The target is an isochorismatase-like domain-containing protein from Actinomycetota: MAPPAPPTTSHSRRHGQTEEASVVSELLVVVDMQNGFIRQGNLASDRCLAVLPAVRREVDEALAAGRRVLFTADTHEIDDAEFAVFPEHCLRGTPEADLVDELLPLLVRDDVVLLRKRRYSALFETEMEGHLHRFGIDSVRICGVCTDICVLHTTADLRNRDFPVTVAVQATGTFDGPGHPADAVQESSLMHIQRVLGARLDHG

The starting binder is a nanobody (VHH): QVQLVESGGGLVQVGGSLRLSCVVSGSISDYNIMGWYRQAPGKRREMVADIFNPDNTYYAGSVKGRFTISRDNAKKTSYLQMNNVKPEDTGVYYCRLVDNTIYWGQGTQVTVSS

Predicted starting complex, target first:
């Protein structure tokens, strides 16, 4: 039985590339940090607002390290079938669908991409896989909201495609609602993400 | 424990100026959002201004151009400079901090008199 591949070999290769090349193969995916989940409308949540500073830190650190950032934006038409499950939110062309003001100005940057989606997973019927290929991405760091919905479903689709995924735990959150206590849902979802989906949790 | 203490409220004449301060005590992360909200009698609390850094500020439409939010990170303090005040600016002004959760101050009264 050969011993497991030495962690130092894999870790050395990754560490050796990050400073000199400025080209980094990890993509930061920031899920749905939009007005409709943070500050206004039917789904606005203080729990989601509370993670915004940590999300901004993740973005600043990724950009400073020469990594690309992809923002997802939940975007719906007025007659979307999802509204049988959730109230109307993030309608195309409304302020709810825009990124929060703390993040929106970053969209002018060449190393920042906006991906609109109409469902939980950022890979469902989007250009996400095309971006991963085009940018030469071999691993994903993910943050944003909500941990048990769009973060979880996006992680699941990435893991189904064998992409390594790291979740920036402090930069994820979910909401309080009937039958949906945020702290318990957060913990259960992170356990599922780690143990079932095989993502790594970075607690900071 | 994180606590927020507002100061600088009081009486100000229409068209005048007033500066509010909010000092945060306790341990907070380097990445946080400071803000000011207000509540007039019989009305809901409304956002006035938020600040992450000097290049990233947000204002309610009713105060844009008249109020300026700023912060001093070394002092863990936010400031709301209120210029050209109007009667509708009367209310209790609350400091708010977003740092893993949301913290509120107890409020400071601003009264605009003619």

The site comprises target helix residues R39, D46, L49, A50, P53, R56, R57 and D60, and loop residues D101, E102 and Q170. Numbering is sequential along each chain and follows no antibody scheme. None of these binders has been made or assayed; all structures and outcomes are computed.

## Mutant 1: Y31Q

Binder Y31, in CDR1, lies against target P53, R56, R57 and D60 and hydrogen-bonds to D60. Were the binder to take on Y31Q, the predicted result would be a large loss of binding. No reliable pose emerges, suggesting that a flexible amide cannot replace the ring's broad contact with the helix.

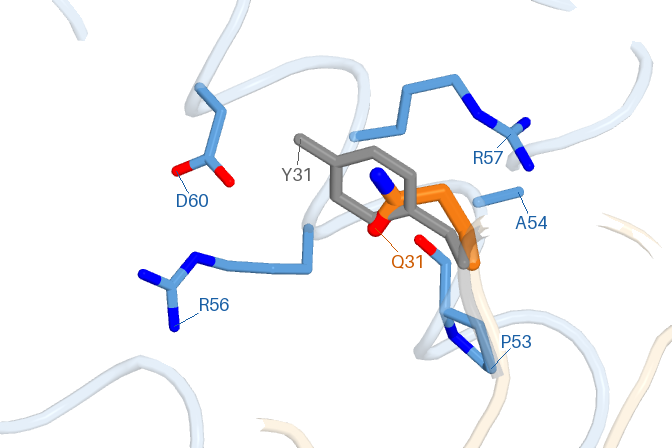
Y31Q overlaid on the earlier pose, with the old side chain gray, the new one orange and target P53, R56, R57 and D60 blue. Dashes in these pictures mark polar contacts in a single prediction; a bond that most other predictions lack is treated as absent in the text.

## Mutant 2: N32F

N32F enlarges a CDR1 residue that only grazes target P53. Predicted binding deteriorates. Phenylalanine also scarcely reaches P53, and although binder F52 gains contact with target E102, the contacts do not explain the loss.

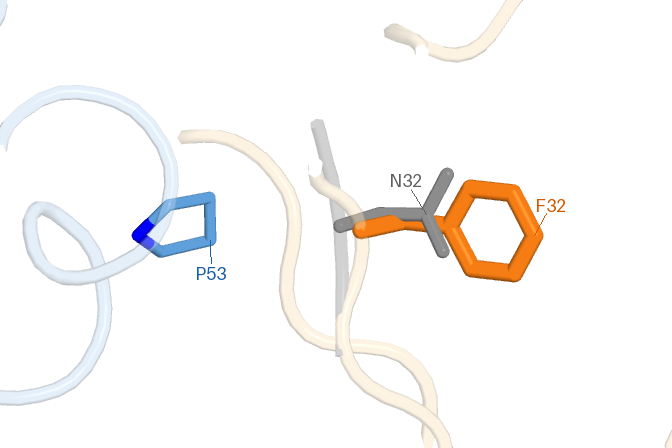
N32F beside target P53.

## Mutant 3: I33M

I33M alters a CDR1 residue nestled against target L52, P53 and E102. What it produces in the model is weaker binding. The complex has no dependable arrangement, perhaps because flexible, unbranched methionine fits this patch less well than a branched side chain.

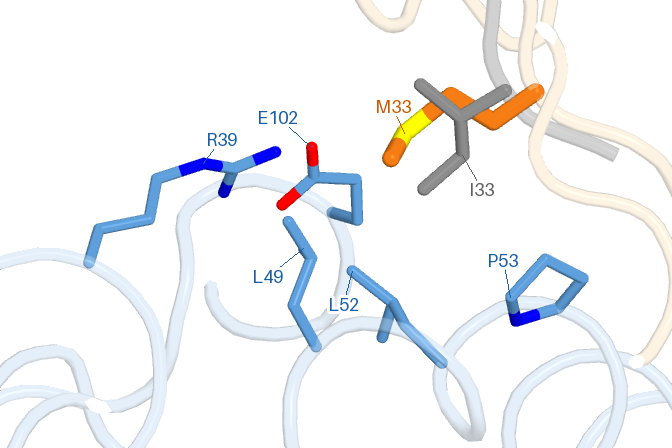
I33M near target L49, L52, P53 and E102.

## Mutant 4: I102R

Binder I102, in CDR3, rests on target D46 and L49. In the I102R mutant, predicted recognition is far poorer than in the starting design. The binder cannot be placed with confidence. Arginine could in principle pair with D46, but its length and charge probably suit the neighbouring leucine badly.

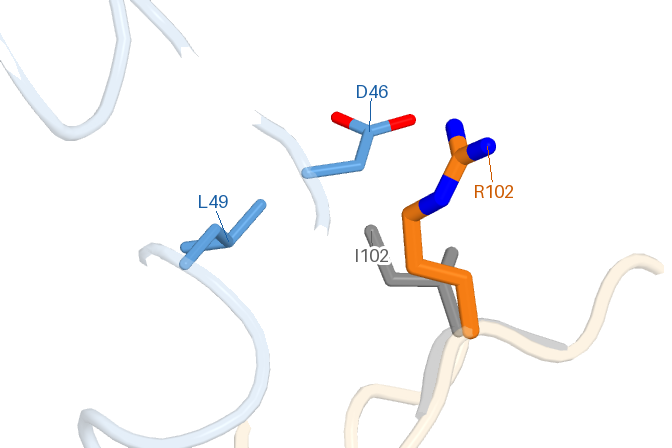
I102R overlaid on the earlier pose, with target D46 and L49.

## Mutant 5: Y31F

Y31F keeps the binder's ring but removes the hydroxyl that bonds to target D60. The swap seems to diminish predicted affinity sharply. No convincing pose remains, which suggests that the hydroxyl helps anchor CDR1.

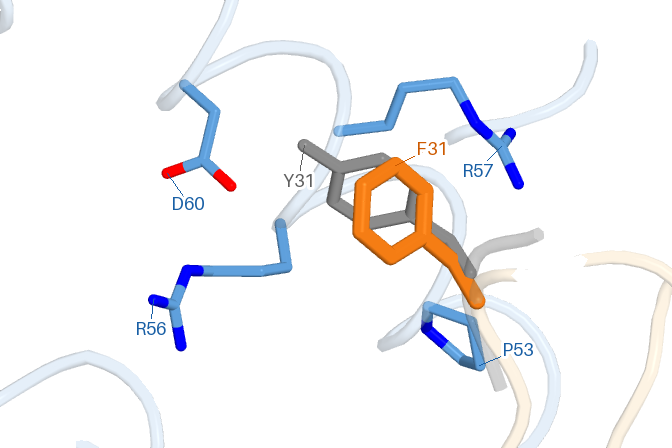
Y31F with target P53, R56, R57 and D60.

## Mutant 6: Y58H

Binder Y58, in CDR2, leans on target D101. All told, the Y58H mutant is predicted to bind far more strongly, and it becomes the best design so far. Histidine hydrogen-bonds to D101, and this small polar ring probably suits the carboxylate better than a bulky one. Meanwhile, binder F52 takes over from I33 against target E102, binder I102 leaves target L49, and binder R96 no longer sits near the like charge of target R39.

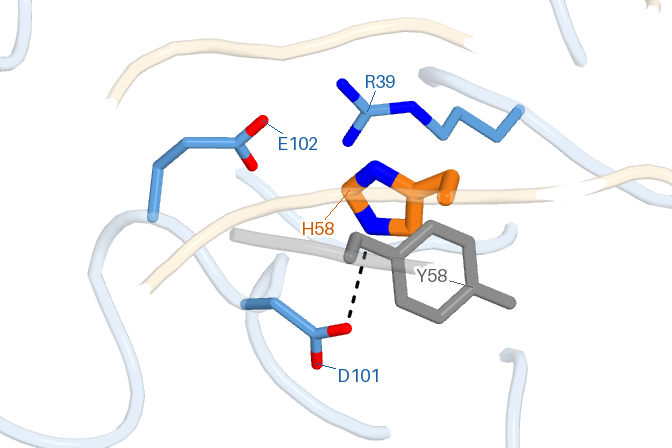
Y58H with target R39, D101 and E102.

## Mutant 7: N56F

With H58 retained, the next swap is N56F in CDR2, where asparagine bonds to the backbone of target D101 and touches E102. Were the binder to adopt it, expected binding would be about the same, and N56 stays. Phenylalanine lies against target D101, E102 and P105, so added packing may offset the lost bond.

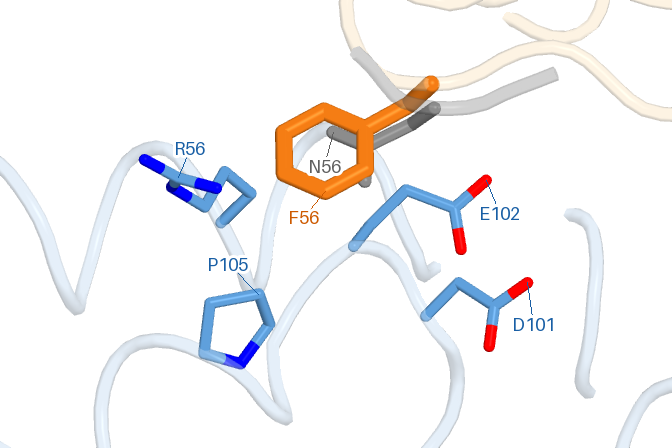
N56F with target D101, E102 and P105.

## Mutant 8: Y31K

Y31K puts a positive charge where the binder's tyrosine meets target P53, R56, R57 and D60. Computed binding deteriorates greatly, and the pose is unresolved. Any attraction to D60 is probably outweighed by losing the ring and approaching the target's arginines.

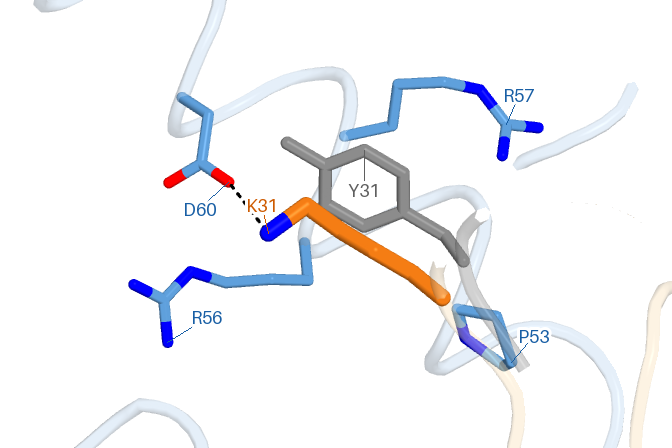
Y31K with target P53, R56, R57 and D60.

## Mutant 9: N100D

Binder N100, in CDR3, shares a backbone-to-backbone hydrogen bond with target A50. What N100D produces is weaker predicted binding. Aspartate keeps no persistent target contact. Since the backbone atoms are the same, the new charge may act by shifting the loop.

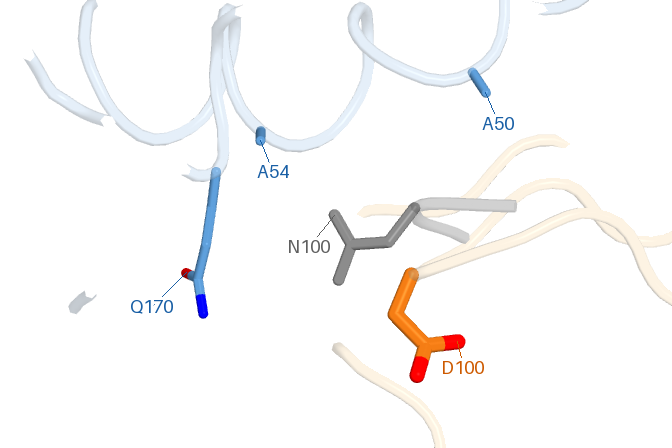
N100D with target A50, A54 and Q170.

## Mutant 10: I33L

Binder I33 now touches target L52 and P53. In the I33L mutant, predicted recognition is improved, making L33 with H58 the best design so far. Leucine settles against target L49. Binder Y37, in the framework, gains a hydrogen bond to target D46, binder H58 bonds to target R39, and binder F52 reaches target P53. Binder V98 and I102 lose contact with target L49 and D46, respectively. Moving the side chain's branch apparently lets the interface reseat.

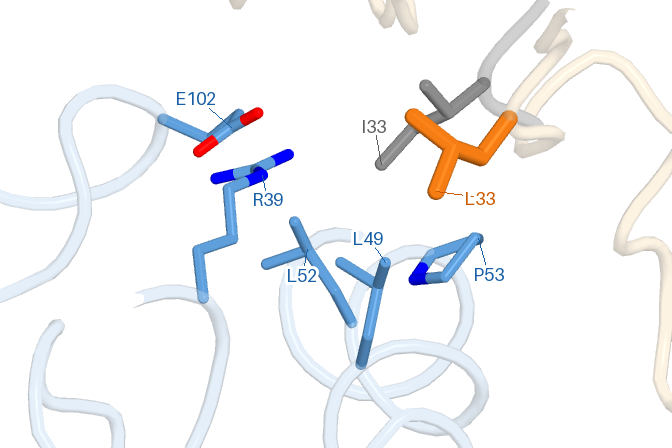
I33L with target R39, L49, L52 and P53.

## Mutant 11: N32D

N32D adds a charge at the binder position that brushes target P53. It seems to diminish computed affinity. Aspartate finds no stable partner, and binder N56 loses its bond to target D101, although binder F52 gains target L52. As phenylalanine also fares worse, asparagine may help shape CDR1.

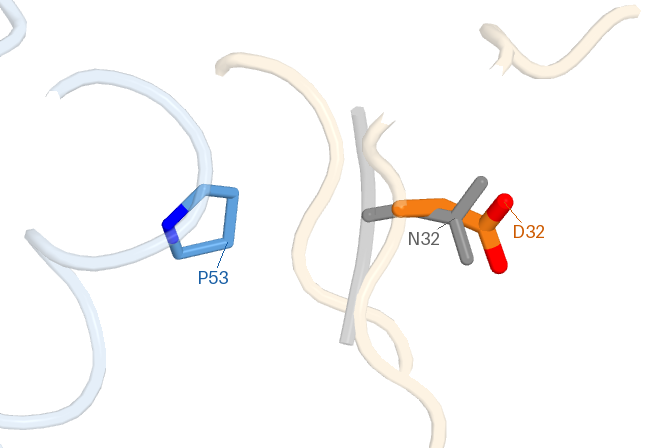
N32D beside target P53.

## Mutant 12: H58N

Binder H58 now hydrogen-bonds to target R39 and D101 while resting against R39. Overall, the H58N mutant is predicted to bind more weakly. Asparagine preserves only the packing, probably because it is too short to bridge these partners.

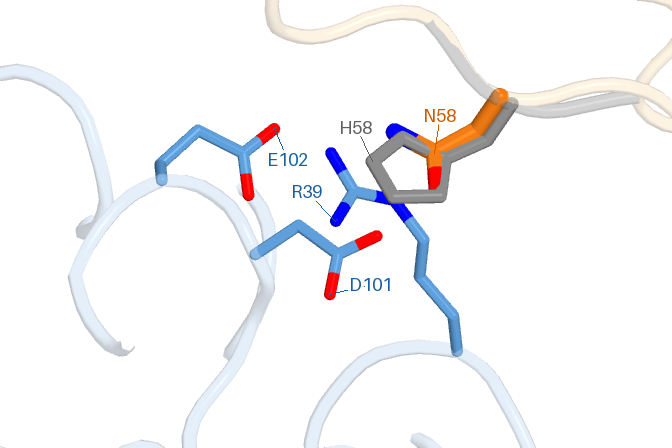
H58N with target R39, D101 and E102.

## Mutant 13: Y31H

Y31H offers a smaller polar ring where the binder's tyrosine spans target P53, R56, R57 and D60. Were the binder to take it on, a large loss of binding would be expected. Histidine still hydrogen-bonds to D60, and target R57 gains a backbone hydrogen bond with it and a bond to binder N100. Packing against D60 disappears, however, so tyrosine's reach may matter, though the contacts hardly explain so large a loss.

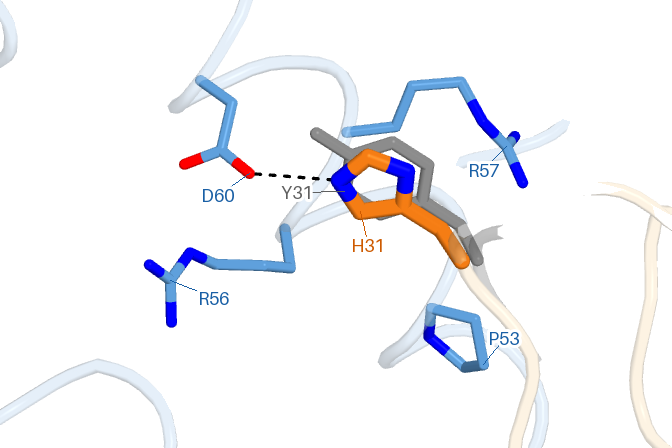
Y31H with target P53, R56, R57 and D60.

## Mutant 14: H58K

H58K replaces the binder ring that bridges target R39 and D101 with a flexible cation. Modelled binding deteriorates. Lysine forms a salt bridge with D101 and touches R39, but cannot accept its hydrogen bond. Binder L33 and Y37 also lose target L49 and D46, respectively. These losses seem to outweigh the gains, which include a salt bridge from binder D30 to target R57.

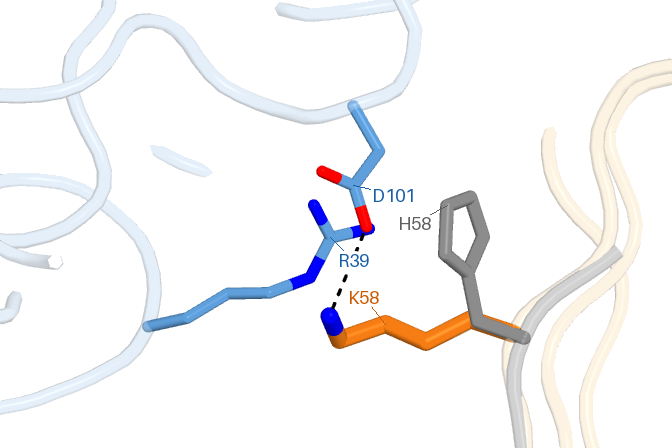
H58K with target R39 and D101, the old binder overlaid on the new pose.

## Mutant 15: V98K

Binder V98, in CDR3, sits against target A50 and P53. In the V98K mutant, predicted recognition is far poorer than in the best design so far. No trustworthy pose is found, plausibly because this nonpolar patch offers a long, charged side chain neither room nor a partner.

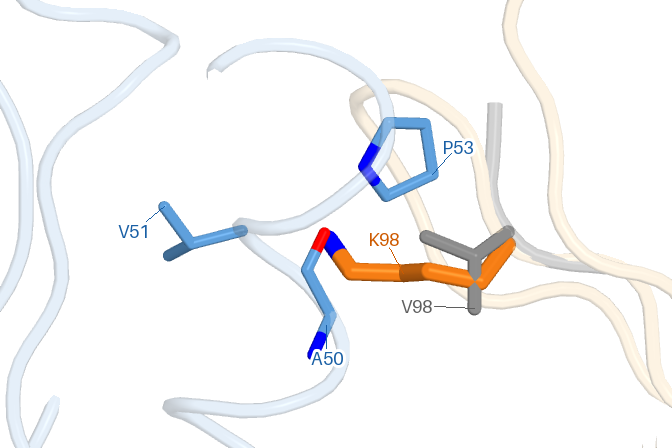
V98K overlaid on the earlier pose, with target A50, V51 and P53.

## Mutant 16: H58Y

H58Y restores the original tyrosine, now alongside L33, in place of the histidine bonded to target R39 and D101. It appears to reduce predicted affinity greatly. Tyrosine touches R39 but bonds to neither partner. Binder Y37 loses its bond to target D46, and binder N56 bonds to target R56 instead of D101. The larger ring probably disturbs the surrounding polar network.

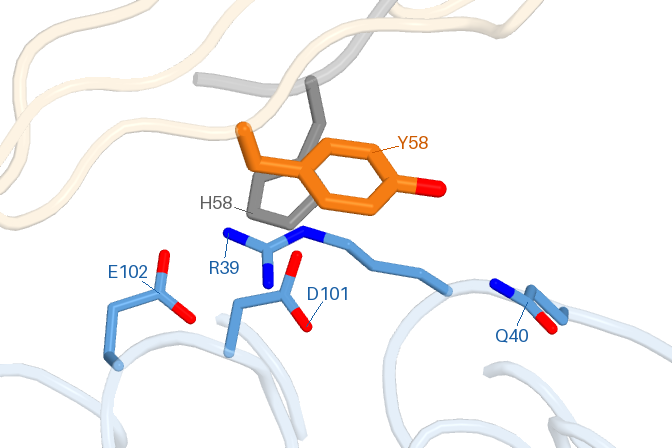
H58Y with target R39, Q40, D101 and E102.

## Mutant 17: H58W

H58W puts a still larger ring at the binder's link to target R39 and D101. All told, the mutant is predicted to bind far more weakly. Tryptophan only skims target D101 and E102, binder N56 loses its bond to D101, and binder R96 loses a salt bridge with target D46. The indole seems too bulky for histidine's place.

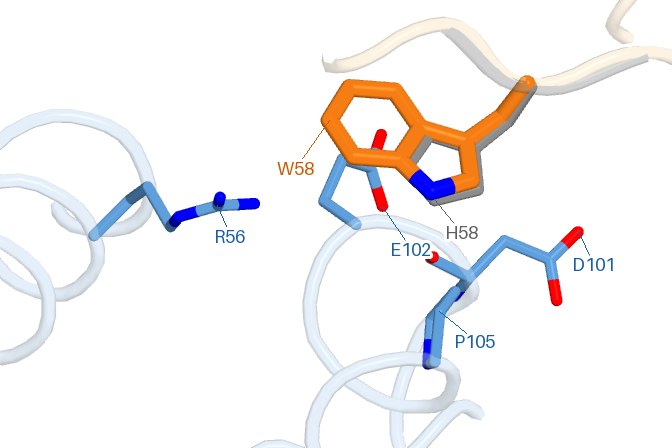
H58W with target R56, D101, E102 and P105, the old binder overlaid on the new pose.

## What the target wants from a binder

The best design overall carries Y58H and I33L, has a confidently modelled interface, and is predicted to bind far better than the start: QVQLVESGGGLVQVGGSLRLSCVVSGSISDYNLMGWYRQAPGKRREMVADIFNPDNTHYAGSVKGRFTISRDNAKKTSYLQMNNVKPEDTGVYYCRLVDNTIYWGQGTQVTVSS

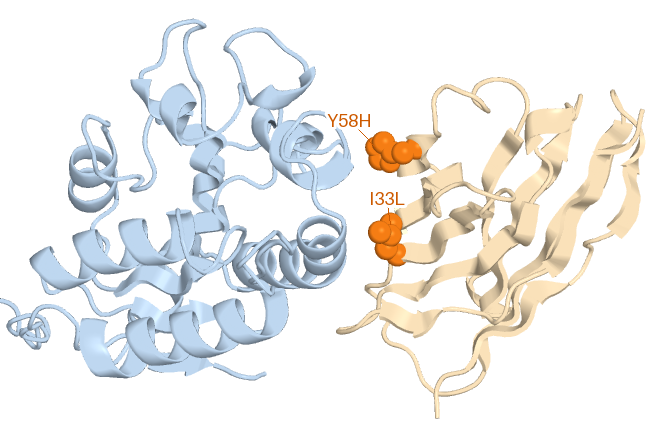
The final complex, with the target pale blue, the binder pale orange and the changed side chains, L33 and H58, as orange spheres.

The predictions favor tyrosine at binder position 31, where it covers the target helix and bonds to D60, and histidine at 58, where it links target R39 and D101. Every alternative tried at either position fares worse, suggesting that both shape and hydrogen bonding matter. They also favor branched nonpolar side chains over target L49, A50 and P53: leucine at binder position 33, valine at 98 and isoleucine at 102.

In the model, binder F52 adds packing, binder D50 pairs with target R39, and binder Y37 and R96 engage target D46, though no swap tests these positions. Binder position 56 tolerates phenylalanine, while 32 and 100 do best as asparagine among the residues tried. The predictions argue against positive charge at binder positions 31, 98 and 102, aspartate at 32 and 100, methionine at 33, and large rings at 32 and 58.